The target is an MxaD family protein from Gammaproteobacteria.

Target sequence: MKKIRIEKQIKCSADSLWELFADVTRSDWVPFANEIVLENNVRTFKMDGVGEIKEKIIEKDQANKSLTYSVIKSPAPLNHHLAKVTVLEDNNFSKLVWTSEVEPDEFEKLISDGMKSSIEMIKKILE

Starting nanobody, numbered sequentially along the chain: QVQLVESGGGVVQPGRSLRLSCAASGSISSLHVTGWYRQAPGKQRELVASILTDKGKINYADSVKGRFTISRDNSKNTMYLQMNSLKPEDTAVYYCYAVLGFKLGEGFTMYFFYWGQGTQVTVSS

Predicted complex (target, then binder):
């Protein structure tokens, strides 16, 4: 199992950044993804090149501005995936703390590159 | 577009060997990972073996370690899985897969996942 942790300052309010993640069907910040459909706490989308992905929303904590989710279906043969986004205040800006657990280890780079690409898109949208 | 075609499956007795082949066609210049997974009826997919292109690191599932060997012949665009000391528990459809990554600049990477149609391996007396 590989553990990924990314921390980045985003030059927007913590409320704006949290609103982006709290809307679990918002897809404009997910590079290469099409429209996200939510049913029974499972969001489904297609990602160009990869195919269909299903993610279960495990917990949305408005008070602490955190979202926990897991990939439960994908073309990649994942044995385990668990991710958490936490939005913190950083003076007048925000700090994104994004963690993932992935198994098998060979998919760590694919997951971490997707997180980094998403962060670049988030910055283009909110900064 | 990449196409993957598996071959070499069959029915064998316990303790015997098989060699699976995975022939790739199309562009593989951005190959990131290649490997084999298997799925028995009613079971989840299990990663068997993989090669990470970055450092050539090879990984095996614990259930096959010491019995299976993955290799590549780049001149033939072909990957192999040598399966020795086969057990009834190895019975499954075996799929090869490839993951290609394309850096687009400005921190963006696009990934493509490909897999074949599978080849059946049956180990029974």
């Amino acid at each position: 199992m590989k553990k990924i942790r990314i921390e980045k300052q985003i030059k927007c309010s913590a409320d704006s950044l949290w609103e982006l993640f709290a809307d679990v069907t918002r897809s404009d910040w997910v590079p290469f993804a099409n429209e996200i459909v939510l049913e029974n706490n499972v969001r489904t989308f297609k990602m160009d090149g990869v195919g269909e992905i299903k993610e279960k929303i495990i917990e949305k904590d408005q008070a602490n501005k955190s979202l926990t989710y897991s990939v439960i279906k994908s073309p990649a043969p994942l044995n385990h995936h668990l991710a958490k986004v936490t939005v913190l205040e950083d003076n007048n800006f925000s700090k994104l703390v994004w963690t993932s657990e992935v198994e098998p280890d060979e998919f760590e780079k694919l997951i971490s590159d997707g997180m980094k690409s998403s962060i670049e898109m988030i910055k283009k949208i909110l900064e | 577009q990449v196409q993957l075609v598996e071959s070499g499956g069959g029915v064998v007795q316990p303790g015997r060997s098989l060699r699976l082949s995975c022939a790739a066609s199309g562009s593989i210049s951005s190959l990131h990972v290649t490997g084999w997974y298997r799925q028995a009826p009613g079971k989840q997919r299990e990663l068997v073996a993989s090669i990470l292109t970055d450092k050539g690191k090879i990984n095996y599932a614990d259930s096959v370690k010491g019995r299976f060997t993955i290799s590549r012949d780049n001149s033939k665009n072909t990957m192999y899985l040598q399966m020795n000391s086969l057990k009834p528990e190895d019975t499954a459809v075996y799929y090869c897969y490839a993951v290609l990554g394309f850096k687009l600049g400005e921190g963006f990477t696009m990934y493509f996942f490909y897999w074949g149609q599978g080849t059946q391996v049956t180990v029974s007396s």

All structures and binding changes described here are computed predictions, and none has been confirmed by measurement.

In the first round, swapping in F108->I in CDR3 gives a binder predicted to be stronger. The phenylalanine lies against target P31, S117, E120, M121 and K124, whereas the isoleucine touches only F32 and S117, and binder G107 loses its backbone hydrogen bond to target S117. The gain may reflect a better fit of the compact, branched side chain beside F32. The edit enters the baseline.

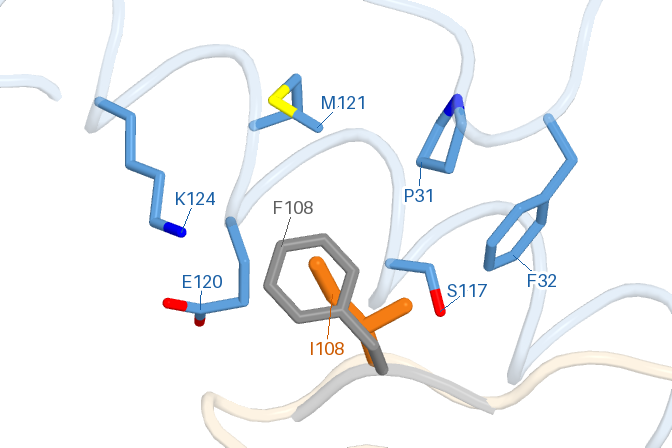
F108->I near target F32, S117 and M121, with the old side chain gray, the new one orange and target residues blue. Each close-up shows one of several predicted models, with close polar atoms joined by dashes; a bond that most other predictions lack is treated as absent in the text.

For this binder, H32->W in CDR1 is predicted to hinder binding. The histidine rests against target K109, and the tryptophan reaches F107 and L110 as well. The extra contacts do not explain the loss, although the larger ring may be hard to accommodate against this helix. The histidine stays.

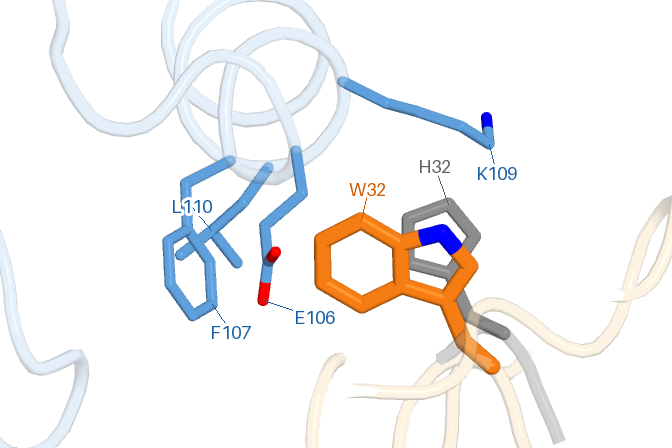
H32->W with target E106, F107, K109 and L110.

The next round examines V33->T, also in CDR1, and predicted binding is diminished. The valine has no consistent target contact in the baseline, and the similarly shaped but more polar threonine only grazes target E106. The contacts offer no clear cause, and the valine is kept.

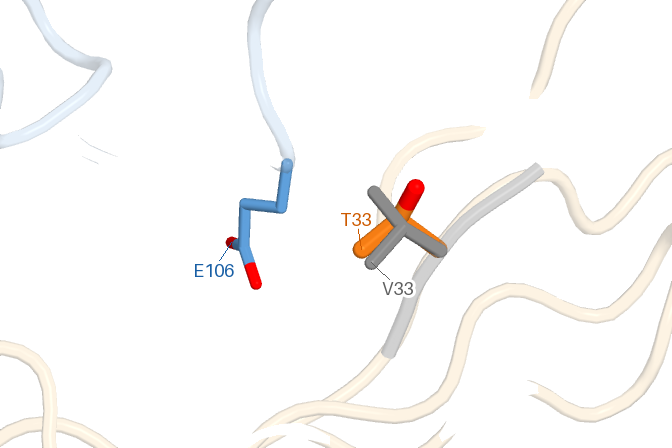
V33->T beside target E106.

With L52->I, E106->Y, F112->M and F113->N together, predicted binding goes down sharply. In the baseline, binder L52 touches target E106, binder E106 forms a salt bridge with target K124, and binder F112 lies against target G49. Binder F113 makes a backbone hydrogen bond to G49 and contacts target V50, P75, A76 and L110, a largely nonpolar patch that may suit asparagine poorly. The variant cannot be placed reliably, no single edit can be blamed, and all are dropped.

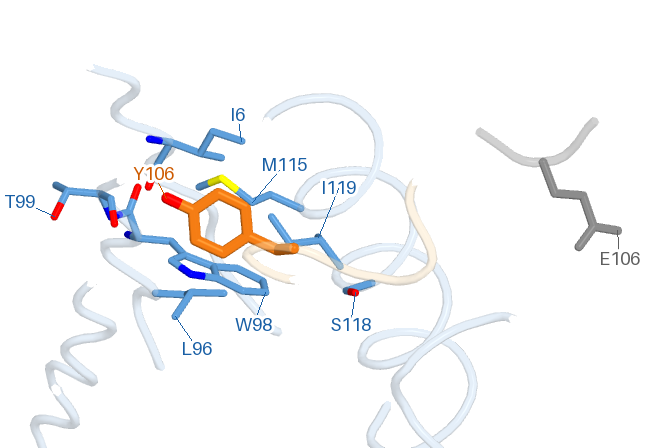
E106->Y, with the variant laid onto the earlier design's pose, near target I6, W98, M115 and I119.

Compared with the baseline, the T109->E variant ranks far lower for predicted binding. The backbone hydrogen bond from this CDR3 position to target S117 survives, but the new carboxylate sits close to target D113. Repulsion between the two acids is the likely cause, and the neutral threonine stays.

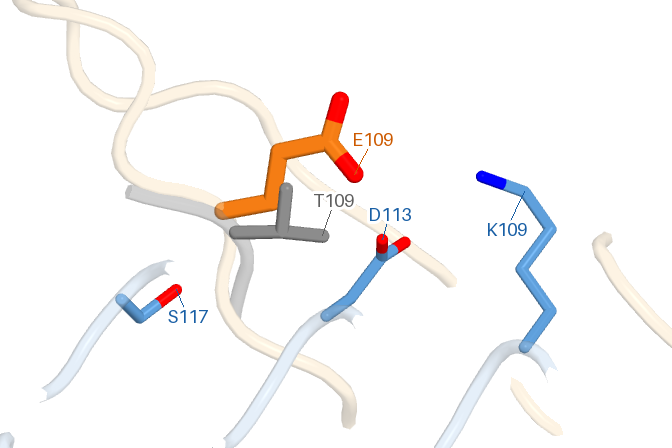
T109->E with target K109, D113 and S117.

The Y111->F variant, in CDR3, shows a large loss of predicted affinity. Both rings lie against target L110 and D113, but only tyrosine can form the hydrogen bond to D113. Binder R45 also loses a hydrogen bond to the backbone of target P75. Since the edit removes only a hydroxyl, that group appears important, and the tyrosine is retained.

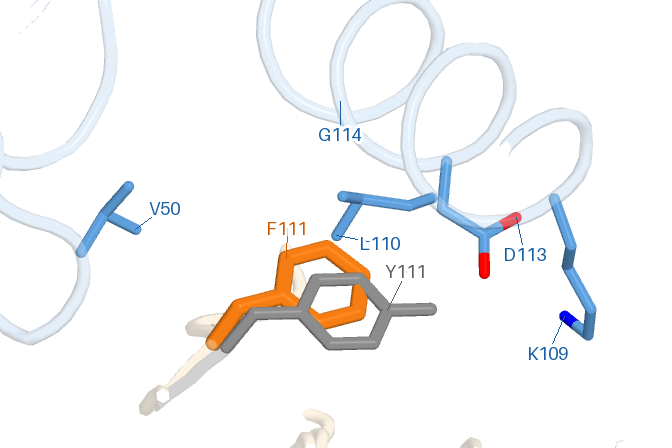
Y111->F with target K109, L110 and D113.

Swapping in S50->E, L52->F, E106->D and Y111->D leaves a binder predicted to be much weaker. In the baseline, binder S50 hydrogen-bonds to target E106 and binder L52 touches it, binder E106 pairs with target K124, and binder Y111 bonds to target D113. The new acids at 50 and 111 would each face a target acid. Repulsion is plausible, but no dependable complex emerges and the edits are not separated. None is kept.

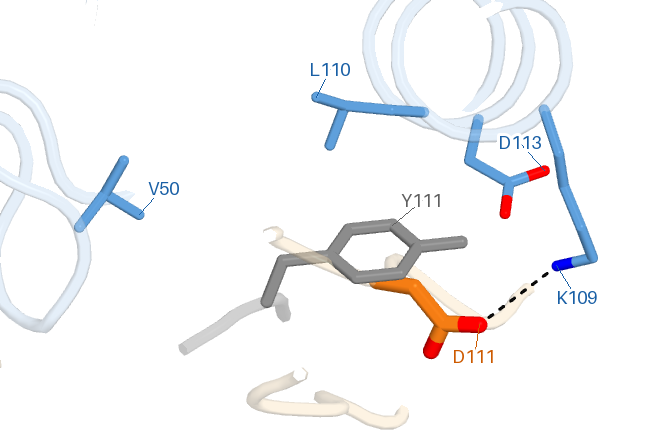
Y111->D with target V50, K109, L110 and D113.

Together, I28->L, V99->L, I108->F and Y111->S are predicted to hinder binding. Binder position 28 has no lasting contact either way, while L99 firms up a marginal contact with target L110. The restored F108 meets target E120, M121 and K124 instead of F32 and S117. Binder S111 still touches L110 and hydrogen-bonds to D113, but loses the ring's contact with D113. The binder shifts, gaining a few contacts elsewhere while its R45 lets go of target S74, P75 and P77. Undoing the first round's edit probably contributes to the loss, and the baseline stands.

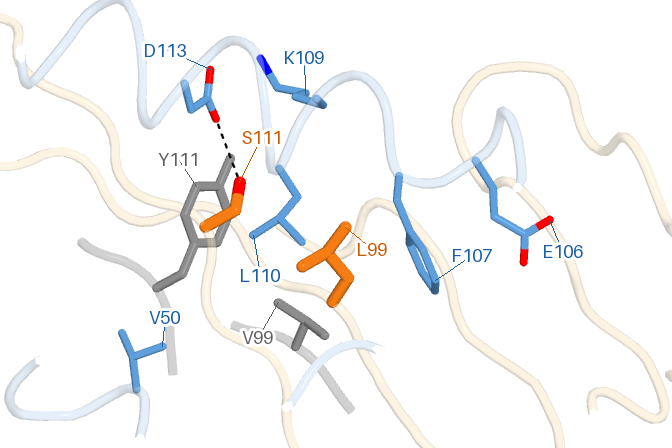
Y111->S and V99->L with target F107, L110 and D113.

When Y97->G is examined alone, predicted binding is greatly diminished. This CDR3 tyrosine hydrogen-bonds to target E106, and without it the binding geometry becomes uncertain. Glycine removes both hydroxyl and ring and makes the backbone more flexible, so the loss may involve the shape of the loop as well as the bond. The tyrosine stays.

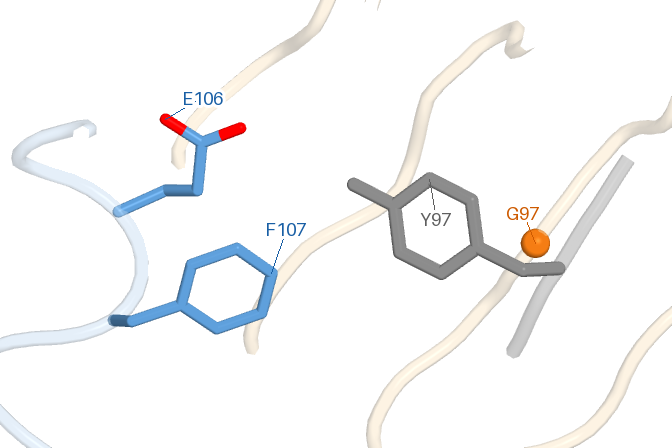
Y97->G with target E106 and F107.

For H32->L, L52->R, Y97->Q and F112->T combined, predicted binding falls steeply. The original residues at binder positions 32, 52 and 112 contact target K109, E106 and G49, respectively, and binder Y97 bonds to target E106. The variant has no reliable placement. Replacing Y97 is a possible cause, as in the previous round, but the other edits may share responsibility. The set is discarded.

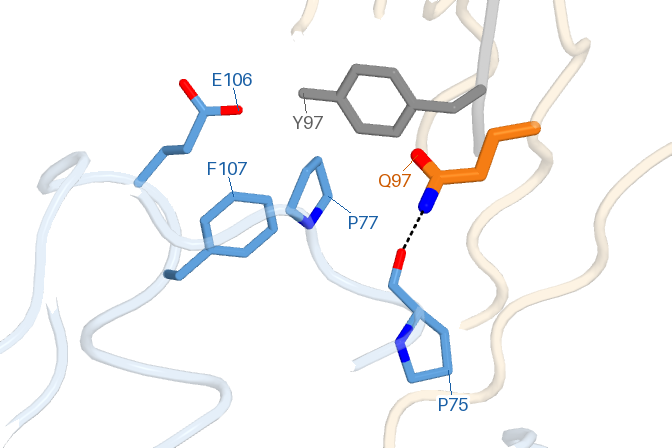
Y97->Q with target P75, P77, E106 and F107.

Against the baseline, the G101->R variant ranks higher for predicted binding. The CDR3 glycine has no stable target contact, whereas the arginine forms a salt bridge with target D113, which appears to outweigh the nearby positive charge of target K109. Binder Y111 also gains a hydrogen bond to the K109 backbone, and framework W115 gains contact with target P77. The arginine joins I108 in the baseline.

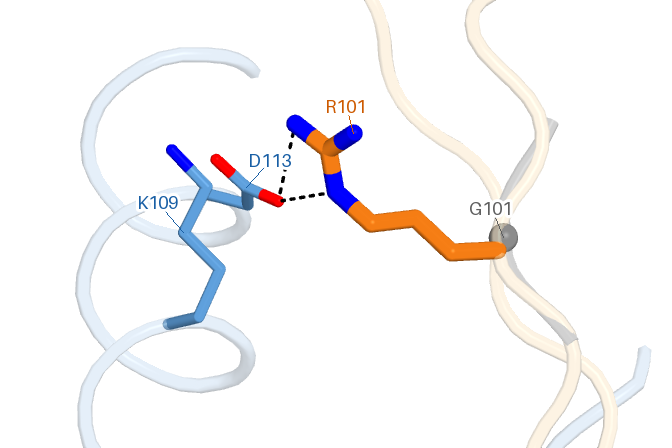
G101->R with target K109 and D113.

The variant carrying L52->I, R101->I, I108->L and M110->Y shows a large predicted affinity loss. Isoleucine at binder position 101 cannot keep the salt bridge to target D113. The other edits alter the binder's contacts with target E106 (from L52), F32 and S117 (from I108), and F32 and D48 (from M110). With no trustworthy model of the complex, their separate effects are unknown, and none is adopted.

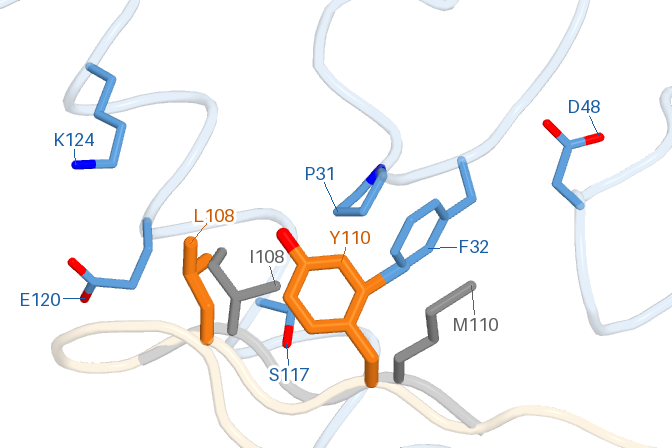
I108->L and M110->Y with target F32, D48 and S117.

Swapping in L52->I, V99->L, E106->G and F113->L yields a binder predicted to be stronger. Binder I52 keeps the contact with target E106, and L99 reaches target F107 where valine had no steady partner. Binder G106 gives up the salt bridge to target K124 and only brushes E120. Binder L113 keeps the backbone bond to target G49 and the contacts with P75 and A76, but loses V50 and L110.

Elsewhere, binder D54 gains a salt bridge with target K109, and binder V33 and Y97 gain contact with target E106 and F107, respectively. Binder R45 and L47 lose target P77 and P104. A closer fit along the helix may explain the gain, but no edit can be credited alone. All four enter the baseline.

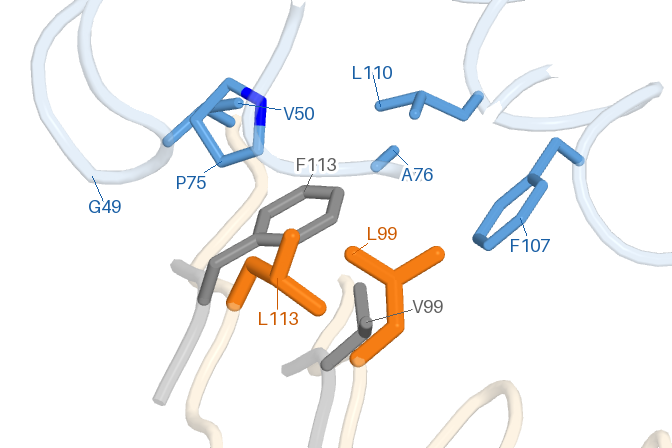
F113->L and V99->L with target G49, P75, A76 and F107.

For this baseline, S50->A, L99->F, G107->K and I108->M together are predicted to hinder binding severely. Beforehand, binder S50 skims target E106, L99 touches target F107, G107 lies just within reach of target K116, S117 and E120, and I108 contacts target F32 and S117. Larger side chains at 99 and 107 could crowd the interface, but the variant's position is too uncertain to tell. The edits are dropped.

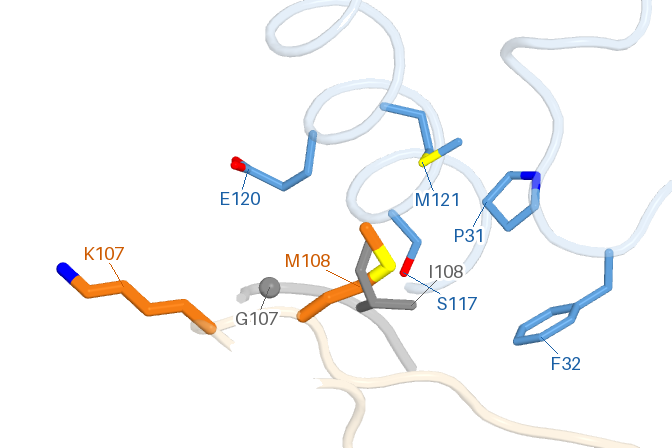
I108->M and G107->K with target F32, S117 and E120.

This round examines I108->Q, T109->Q, Y111->I and L113->W, and predicted binding is much reduced. Binder position 108 turns polar beside target F32, position 109 lengthens beside target D113, and position 113 grows bulky beside target P75 and A76. Binder I111 lacks the hydroxyl that bonds to D113, which proved costly to remove earlier. No reliable arrangement is found, the cause remains unresolved, and the baseline is unchanged.

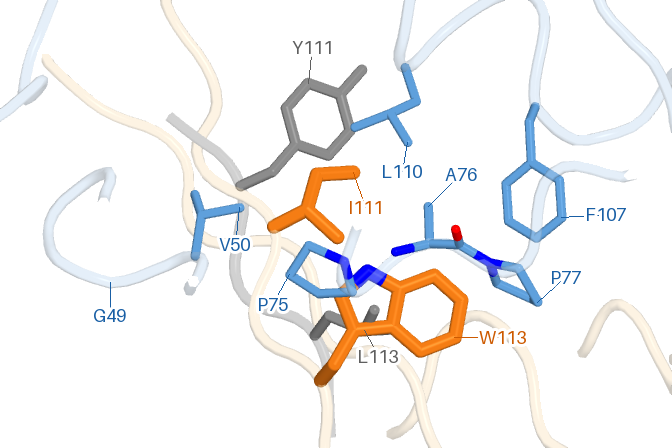
L113->W and Y111->I with target G49, P75, A76 and L110.

With G106->D, predicted binding stays about the same. The binder's glycine grazes target E120, and the aspartate only grazes E120 and K124, without restoring the earlier salt bridge. This CDR3 position seems peripheral, and the glycine is kept.

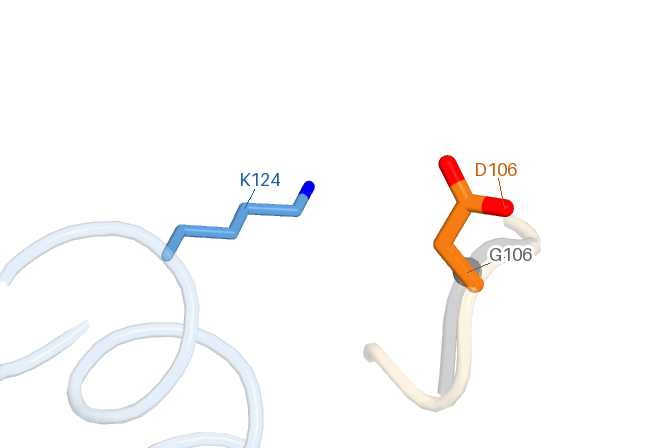
G106->D near target K124.

The best design carries L52->I, V99->L, G101->R, E106->G, F108->I and F113->L. It is predicted to bind far better than the starting nanobody, and its interface is modelled with confidence.

Final sequence: QVQLVESGGGVVQPGRSLRLSCAASGSISSLHVTGWYRQAPGKQRELVASIITDKGKINYADSVKGRFTISRDNSKNTMYLQMNSLKPEDTAVYYCYALLRFKLGGGITMYFLYWGQGTQVTVSS

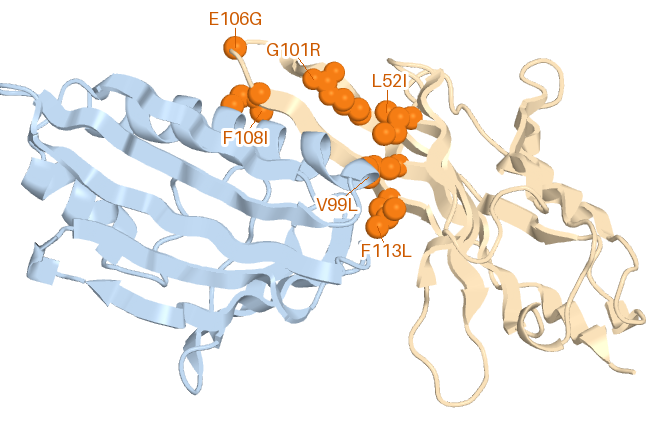
The final complex, with the target pale blue, the binder pale orange and side chains that differ from the start as orange spheres.

The predictions favor a binder that supplies polar partners to the target's two helical acids, E106 and D113. Single edits support tyrosine at binder position 97 for E106, and both tyrosine at 111 and arginine at 101 for D113. They also favor a compact, branched hydrophobe at 108 beside target F32, a neutral threonine over glutamate at 109, and the original histidine and valine at 32 and 33.

Aliphatic side chains at binder positions 52, 99 and 113 suit target E106, F107 and the P75–A76 loop, respectively, though they succeed only as part of a group. Backbone hydrogen bonds from binder 109 to target S117 and from binder 113 to target G49 persist in the best design, while the salt bridge to target K124 appears dispensable. The predictions argue against placing an acid beside target D113, removing the hydroxyl of binder Y111 or the side chain of Y97, and adding aromatic bulk at 32 or 108 simply to touch more of the target.